Researcher: The surface this antibody Fv covers on its target, an anti-sigma factor antagonist, is mostly helical, with hydrophobic patches bordered by charged residues.

The target sequence: MTFTVTHARLDGGRARLRLAGELDLSTAPELTAAIDRLAAEGHRELLLDLTELTFCDSTGIAAFVRGDNLTAAAGGWLRITGATGRVARVLEMTGLADVLCYEADRADPATPAAS

The starting binder: VH: QVQLQESGPGLVAPSQSLSITCTVSGFSLSTNDVNWVRQPPGKGLEWLGMITASGVTLYNSALKSRLSISKDNSKSQVFLKMNSLHTDDTARYYCAREENLAFDYWGQGTTVTVSS VL: DIVLTQSPASLSASVGETVTITCRASGNVLFTLAWYQQKQGKSPQLLVYYTSNLADGVPSRFSGSGSGTQYSLKINSLQPDDFGSYYCQHALRPYTFGGGTKLEIK

Modeller: Binder residues carry HC or LC for heavy or light chain, numbered sequentially along each, and unprefixed residues belong to the target. All structures and binding effects here come from computation rather than measurement.

Researcher: What's the verdict on glutamine in place of HC Leu101?

Modeller: Strongly unfavourable, with much weaker predicted binding. This CDR-H3 leucine rests against Ala62, Val65 and Arg66, whereas the glutamine variant has no reliable placement on the target. A polar amide probably suits that largely nonpolar spot poorly. The starting design remains the running best.

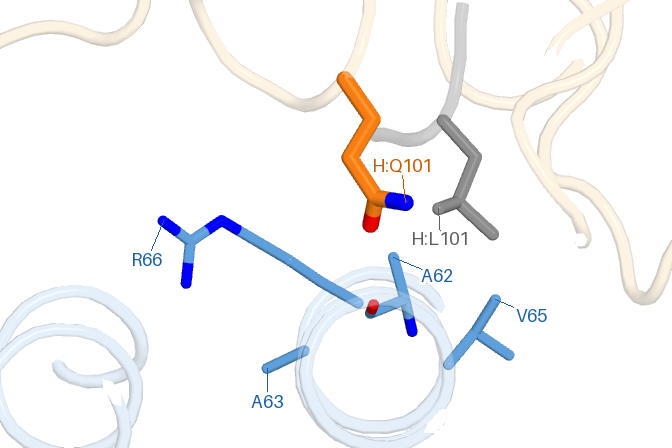
Glutamine in place of HC Leu101 near Ala62, Val65 and Arg66, with the old side chain gray, the new orange and target residues blue. In every panel, a dashed line is a polar contact in that particular model; the text counts only contacts that most of the models share.

Researcher: How does binding shift, if at all, with phenylalanine in place of LC Leu30?

Modeller: The prediction shifts sharply downward, so we keep leucine. It nestles against Gly95, Leu96 and Val99 from CDR-L1. With phenylalanine the binding arrangement becomes uncertain, perhaps because the rigid ring cannot fit there.

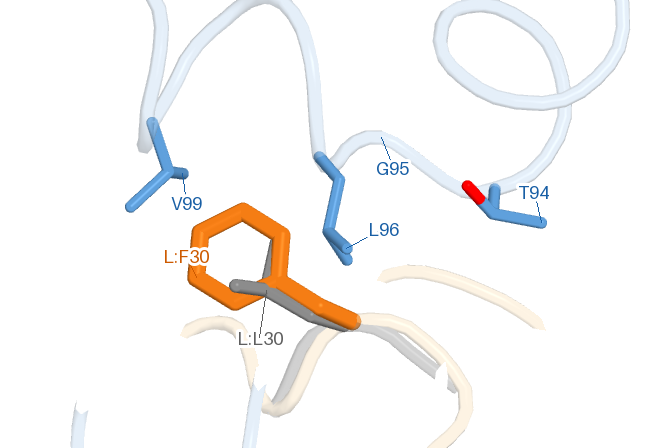
Phenylalanine in place of LC Leu30, overlaid on the earlier pose near Gly95, Leu96 and Val99.

Researcher: True or false: tyrosine in place of LC Phe31 would boost affinity.

Modeller: False; predicted affinity stays about level. Either ring lies against Thr94, so the added hydroxyl seems to offer little. Elsewhere HC Ser54 gains a hydrogen bond to Asp36, without evident benefit. Phenylalanine stays.

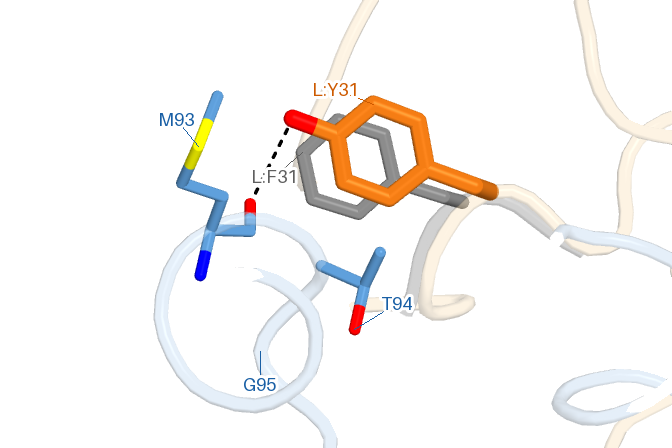
Tyrosine in place of LC Phe31, near Met93, Thr94 and Gly95.

Researcher: What's the verdict on tyrosine in place of LC Leu92?

Modeller: Favourable: predicted binding improves, and this becomes the running best. The CDR-L3 leucine only grazes Val65, Asp68 and Asn69. Tyrosine keeps those light contacts and reaches Val99 too. It may fill the space better, though such faint contacts explain little.

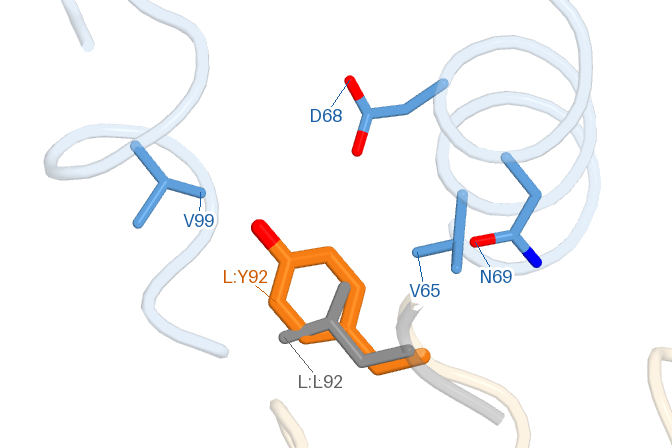
Tyrosine in place of LC Leu92, near Val65, Asp68, Asn69 and Val99.

Researcher: How does binding shift with alanine in place of HC Thr52 and histidine in place of HC Asn100?

Modeller: It shifts upward in the prediction, and both substitutions join the running best. Alanine keeps threonine's contact with Leu70, which HC Met50 now also meets. Asparagine only brushes Thr59 and Ala62, while histidine's broader ring settles against Leu25 and Thr59. LC Arg93 loses touch with Ala72. Closer packing plausibly helps, but neither substitution can claim the credit alone.

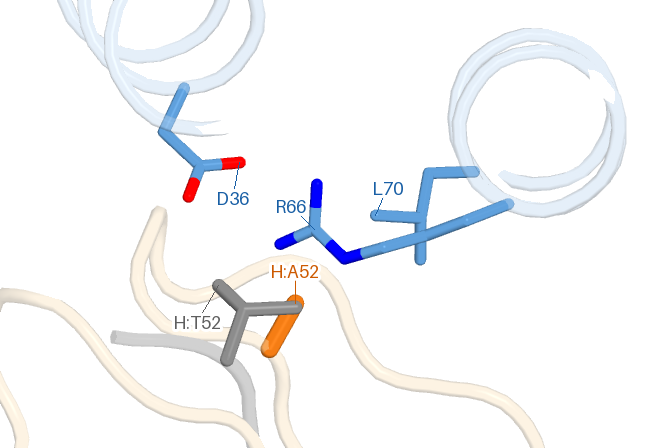
Alanine in place of HC Thr52, near Asp36, Arg66 and Leu70.

Researcher: True or false: serine in place of HC Ala52, with threonine in place of LC Leu30, would boost affinity.

Modeller: False; computed affinity is about the same, and neither is kept. Serine trades the Leu70 contact for a hydrogen bond to Asp36, and HC Met50 also leaves Leu70 as HC Leu58 meets it. Threonine holds leucine's contacts with Gly95 and Leu96 and regains Val99. Gains and losses may cancel.

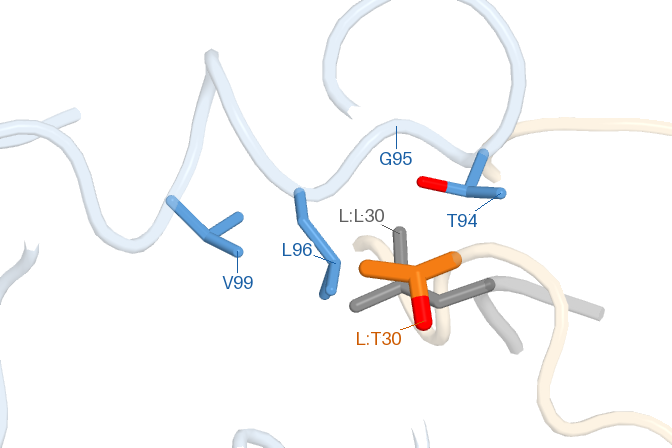
Threonine in place of LC Leu30, near Gly95, Leu96 and Val99.

Researcher: What's the verdict on histidine in place of HC Ala53 plus lysine in place of LC Arg93?

Modeller: Unfavourable, with weaker predicted binding, so both are dropped. Alanine scarcely reaches Asp36 and Arg66, while histidine hydrogen-bonds to both. Lysine preserves the salt bridge to Asp68 and makes a backbone hydrogen bond to Asn69. However, HC Met50 and HC Ala52 come away from Leu70, although HC Leu58 reaches it. That rearrangement may outweigh the new bonds, but I cannot separate the substitutions.

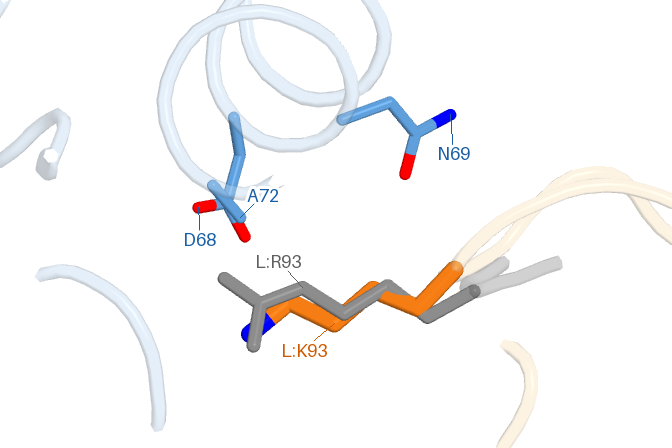
Lysine in place of LC Arg93, near Asp68, Asn69 and Ala72.

Researcher: Which way does binding move with arginine in place of HC Leu101 and phenylalanine in place of LC Tyr92?

Modeller: Steeply downward in the prediction; the running best stands. Arginine still meets Ala62 and Arg66, but loses Val65 and brings its positive charge beside Arg66's. Phenylalanine leans on Val99, giving up tyrosine's other light contacts. LC Tyr50 leaves Ile61, and LC Asn53 loses its hydrogen bond to Ser58. Given the glutamine result, I suspect losing leucine matters, though this pair cannot prove it.

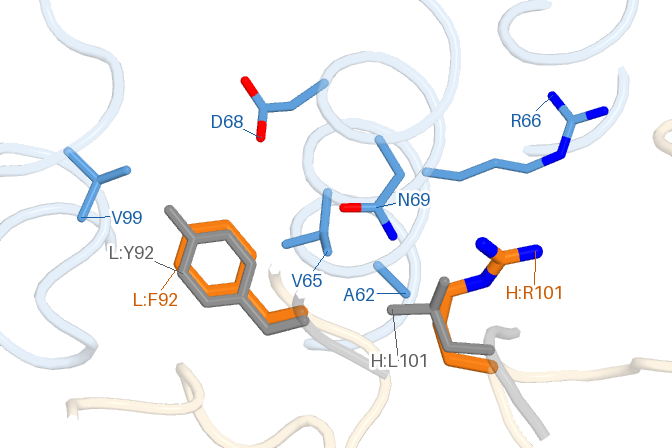
Arginine in place of HC Leu101 and phenylalanine in place of LC Tyr92, near Ala62, Val65, Arg66 and Val99.

Researcher: True or false: glycine in place of LC Tyr92 would boost affinity.

Modeller: False; predicted affinity falls a long way, and tyrosine stays. Of tyrosine's neighbours, glycine only skims Asn69. The adjacent LC Ala91 loses its backbone hydrogen bond to Asn69, and the links to Ile61 and Ser58 go again. A bulky side chain here may brace the loop, which flexible glycine cannot do.

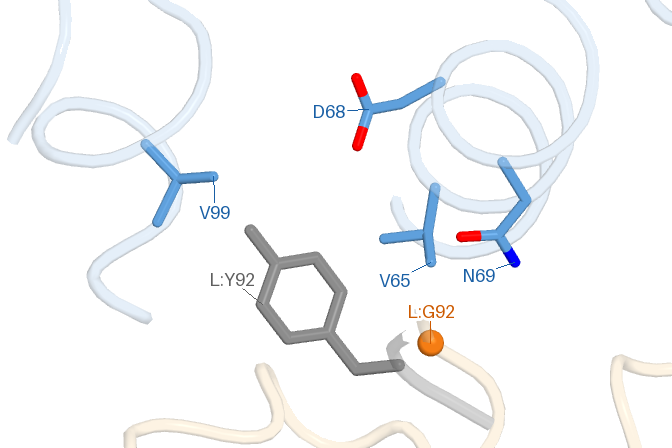
Glycine in place of LC Tyr92, near Val65, Asp68, Asn69 and Val99.

Researcher: What's the verdict on threonine in place of HC Ser54?

Modeller: Unfavourable: modelled binding weakens, so serine remains. It lightly touches Asp36 and Ala39, whereas threonine presses against Asp36 and hydrogen-bonds to it. Meanwhile HC Met50 and HC Ala52 lose Leu70, and HC Leu58 loses Ala73. The extra methyl may nudge CDR-H2 off its hydrophobic footing.

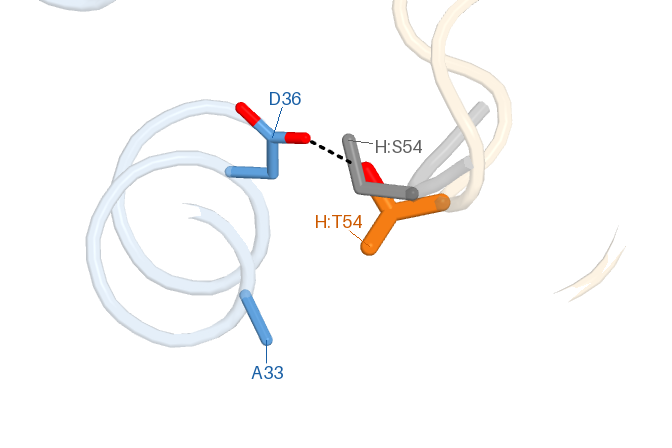
Threonine in place of HC Ser54 near Ala33 and Asp36, with the old binder overlaid on the new pose.

Researcher: Could you tell me how binding shifts with isoleucine in place of LC Leu30?

Modeller: It is predicted to shift downward, and leucine stays. Isoleucine touches Val99 but gives up Gly95 and Leu96, while LC Tyr50 slips from Ser58 and HC Met50 from Leu70. Fit seems to matter beyond hydrophobicity. Branching near the backbone is an incomplete explanation, since threonine shares it and keeps those loop-side contacts in its paired variant.

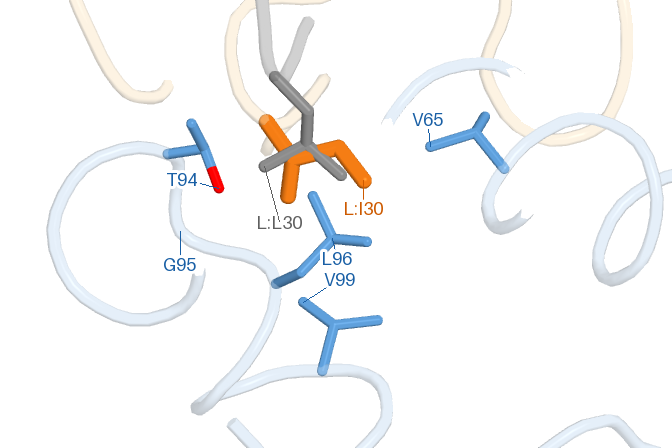
Isoleucine in place of LC Leu30, near Gly95, Leu96 and Val99.

Researcher: True or false: isoleucine in place of HC Val56 would boost affinity.

Modeller: True, predicted affinity goes up, making this the running best. Both CDR-H2 side chains sit against Leu70, and no contacts change elsewhere. Isoleucine's extra carbon probably covers a little more of that hydrophobic surface without disturbing its neighbours.

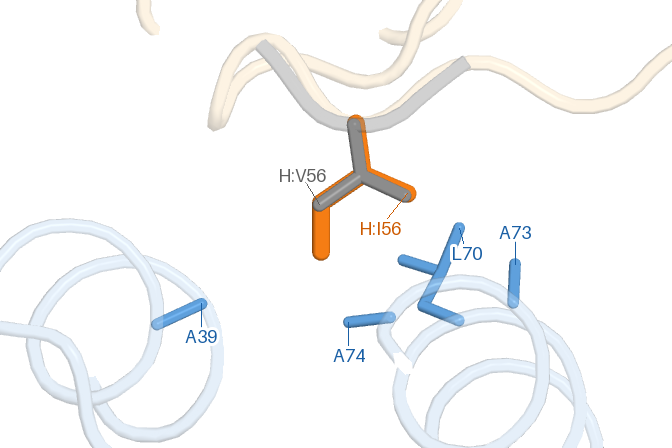
Isoleucine in place of HC Val56, near Ala39, Leu70, Ala73 and Ala74.

Researcher: What's the verdict on glutamine in place of HC Glu99?

Modeller: Neutral. Predicted binding is essentially unchanged, and glutamate is retained. Neither residue makes lasting contact with the target, which may be why removing the charge matters so little.

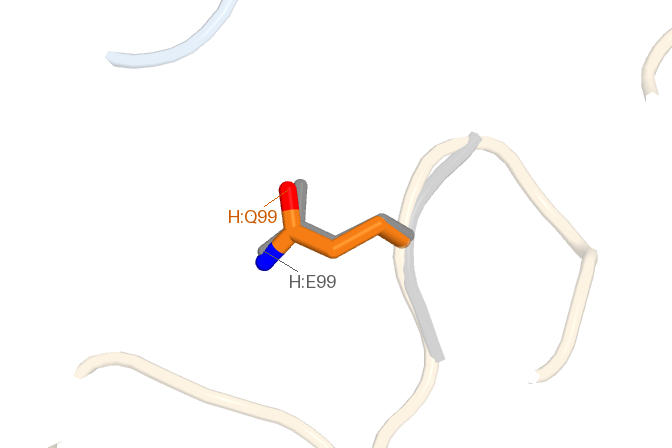
Glutamine in place of HC Glu99, with no target residue close enough to show.

Researcher: How does binding shift with phenylalanine in place of LC Tyr92 and isoleucine in place of LC Tyr95?

Modeller: Downward, by the prediction, so both tyrosines stay. Phenylalanine again rests on Val99 and relinquishes the light contacts with Val65, Asp68 and Asn69. Isoleucine loses LC Tyr95's slight touch on Asn69. HC His100 also leaves Leu25, and LC Leu30 leaves Leu96. The tyrosines may help seat the binder, but their separate roles are unresolved.

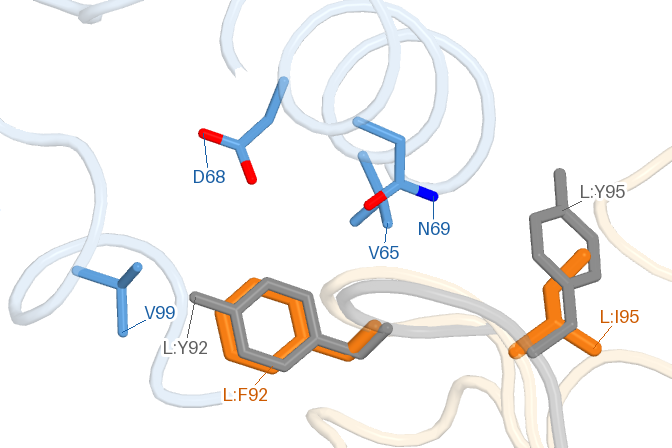
Phenylalanine in place of LC Tyr92 and isoleucine in place of LC Tyr95, near Val65, Asp68, Asn69 and Val99.

Researcher: True or false: leucine in place of HC Ala102, with isoleucine in place of LC Phe31, would boost affinity.

Modeller: False; expected affinity stays roughly level, and neither carries forward. HC position 102 stays clear of the target either way. Isoleucine keeps phenylalanine's Thr94 contact and adds Ser58, Ile61 and Ala62. But LC Tyr50 loses Ile61 and LC Asn53 its bond to Ser58, so the patch may simply change hands.

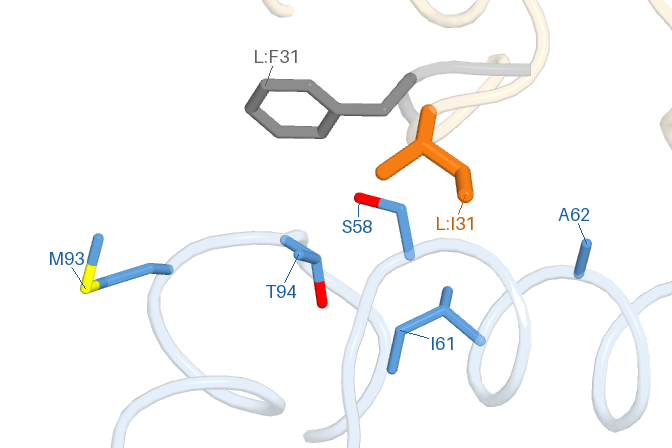
Isoleucine in place of LC Phe31, near Ser58, Ile61, Ala62 and Thr94.

Researcher: What's the verdict on methionine in place of HC Phe103?

Modeller: Neutral, with little change in predicted binding, so phenylalanine stays. Neither side chain engages the target steadily. HC His100 loses its Leu25 contact, at no apparent cost.

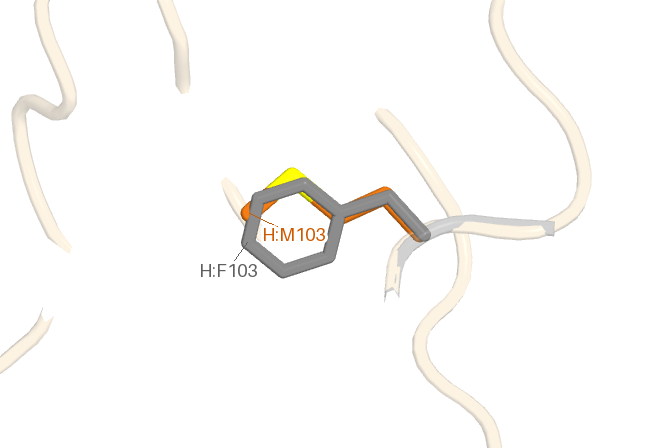
Methionine in place of HC Phe103, with no target residue near enough to draw.

Researcher: Which design comes out best overall?

Modeller: The one combining LC Tyr92 with HC Ala52, HC Ile56 and HC His100. Its predicted binding is far better than the starting design's, and its interface is modelled with confidence.

Its sequence: VH: QVQLQESGPGLVAPSQSLSITCTVSGFSLSTNDVNWVRQPPGKGLEWLGMIAASGITLYNSALKSRLSISKDNSKSQVFLKMNSLHTDDTARYYCAREEHLAFDYWGQGTTVTVSS VL: DIVLTQSPASLSASVGETVTITCRASGNVLFTLAWYQQKQGKSPQLLVYYTSNLADGVPSRFSGSGSGTQYSLKINSLQPDDFGSYYCQHAYRPYTFGGGTKLEIK

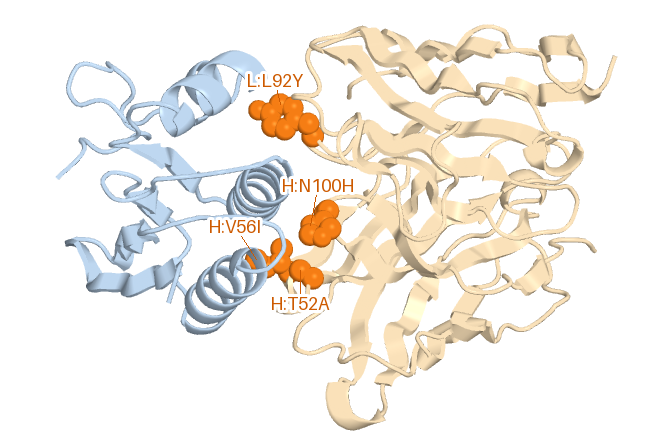
The final complex, with the target pale blue, the binder pale orange and side chains differing from the start as orange spheres.

Researcher: What does this target want from a binder?

Modeller: The predictions favour well-fitted hydrophobic side chains: HC Leu101 against Ala62, Val65 and Arg66, LC Leu30 against Gly95, Leu96 and Val99, and HC Met50, HC Ala52 and HC Ile56 around Leu70. Rings suit LC position 92, preferably tyrosine, and HC His100, which belongs to a favourable pair, lies against Leu25 and Thr59. LC Tyr50 covers Ile61, while LC position 31 appears more tolerant.

Polar links complete the modelled interface: salt bridges from HC Asp33 to Arg66 and LC Arg93 to Asp68, CDR-L3 backbone hydrogen bonds to Asn69, and LC Asn53's bond to Ser58.

The predictions argue against polar or positive residues at HC position 101, phenylalanine or isoleucine at LC position 30, and glycine at LC position 92. They give no reward for new hydrogen bonds to Asp36, particularly when the packing around Leu70 is disturbed.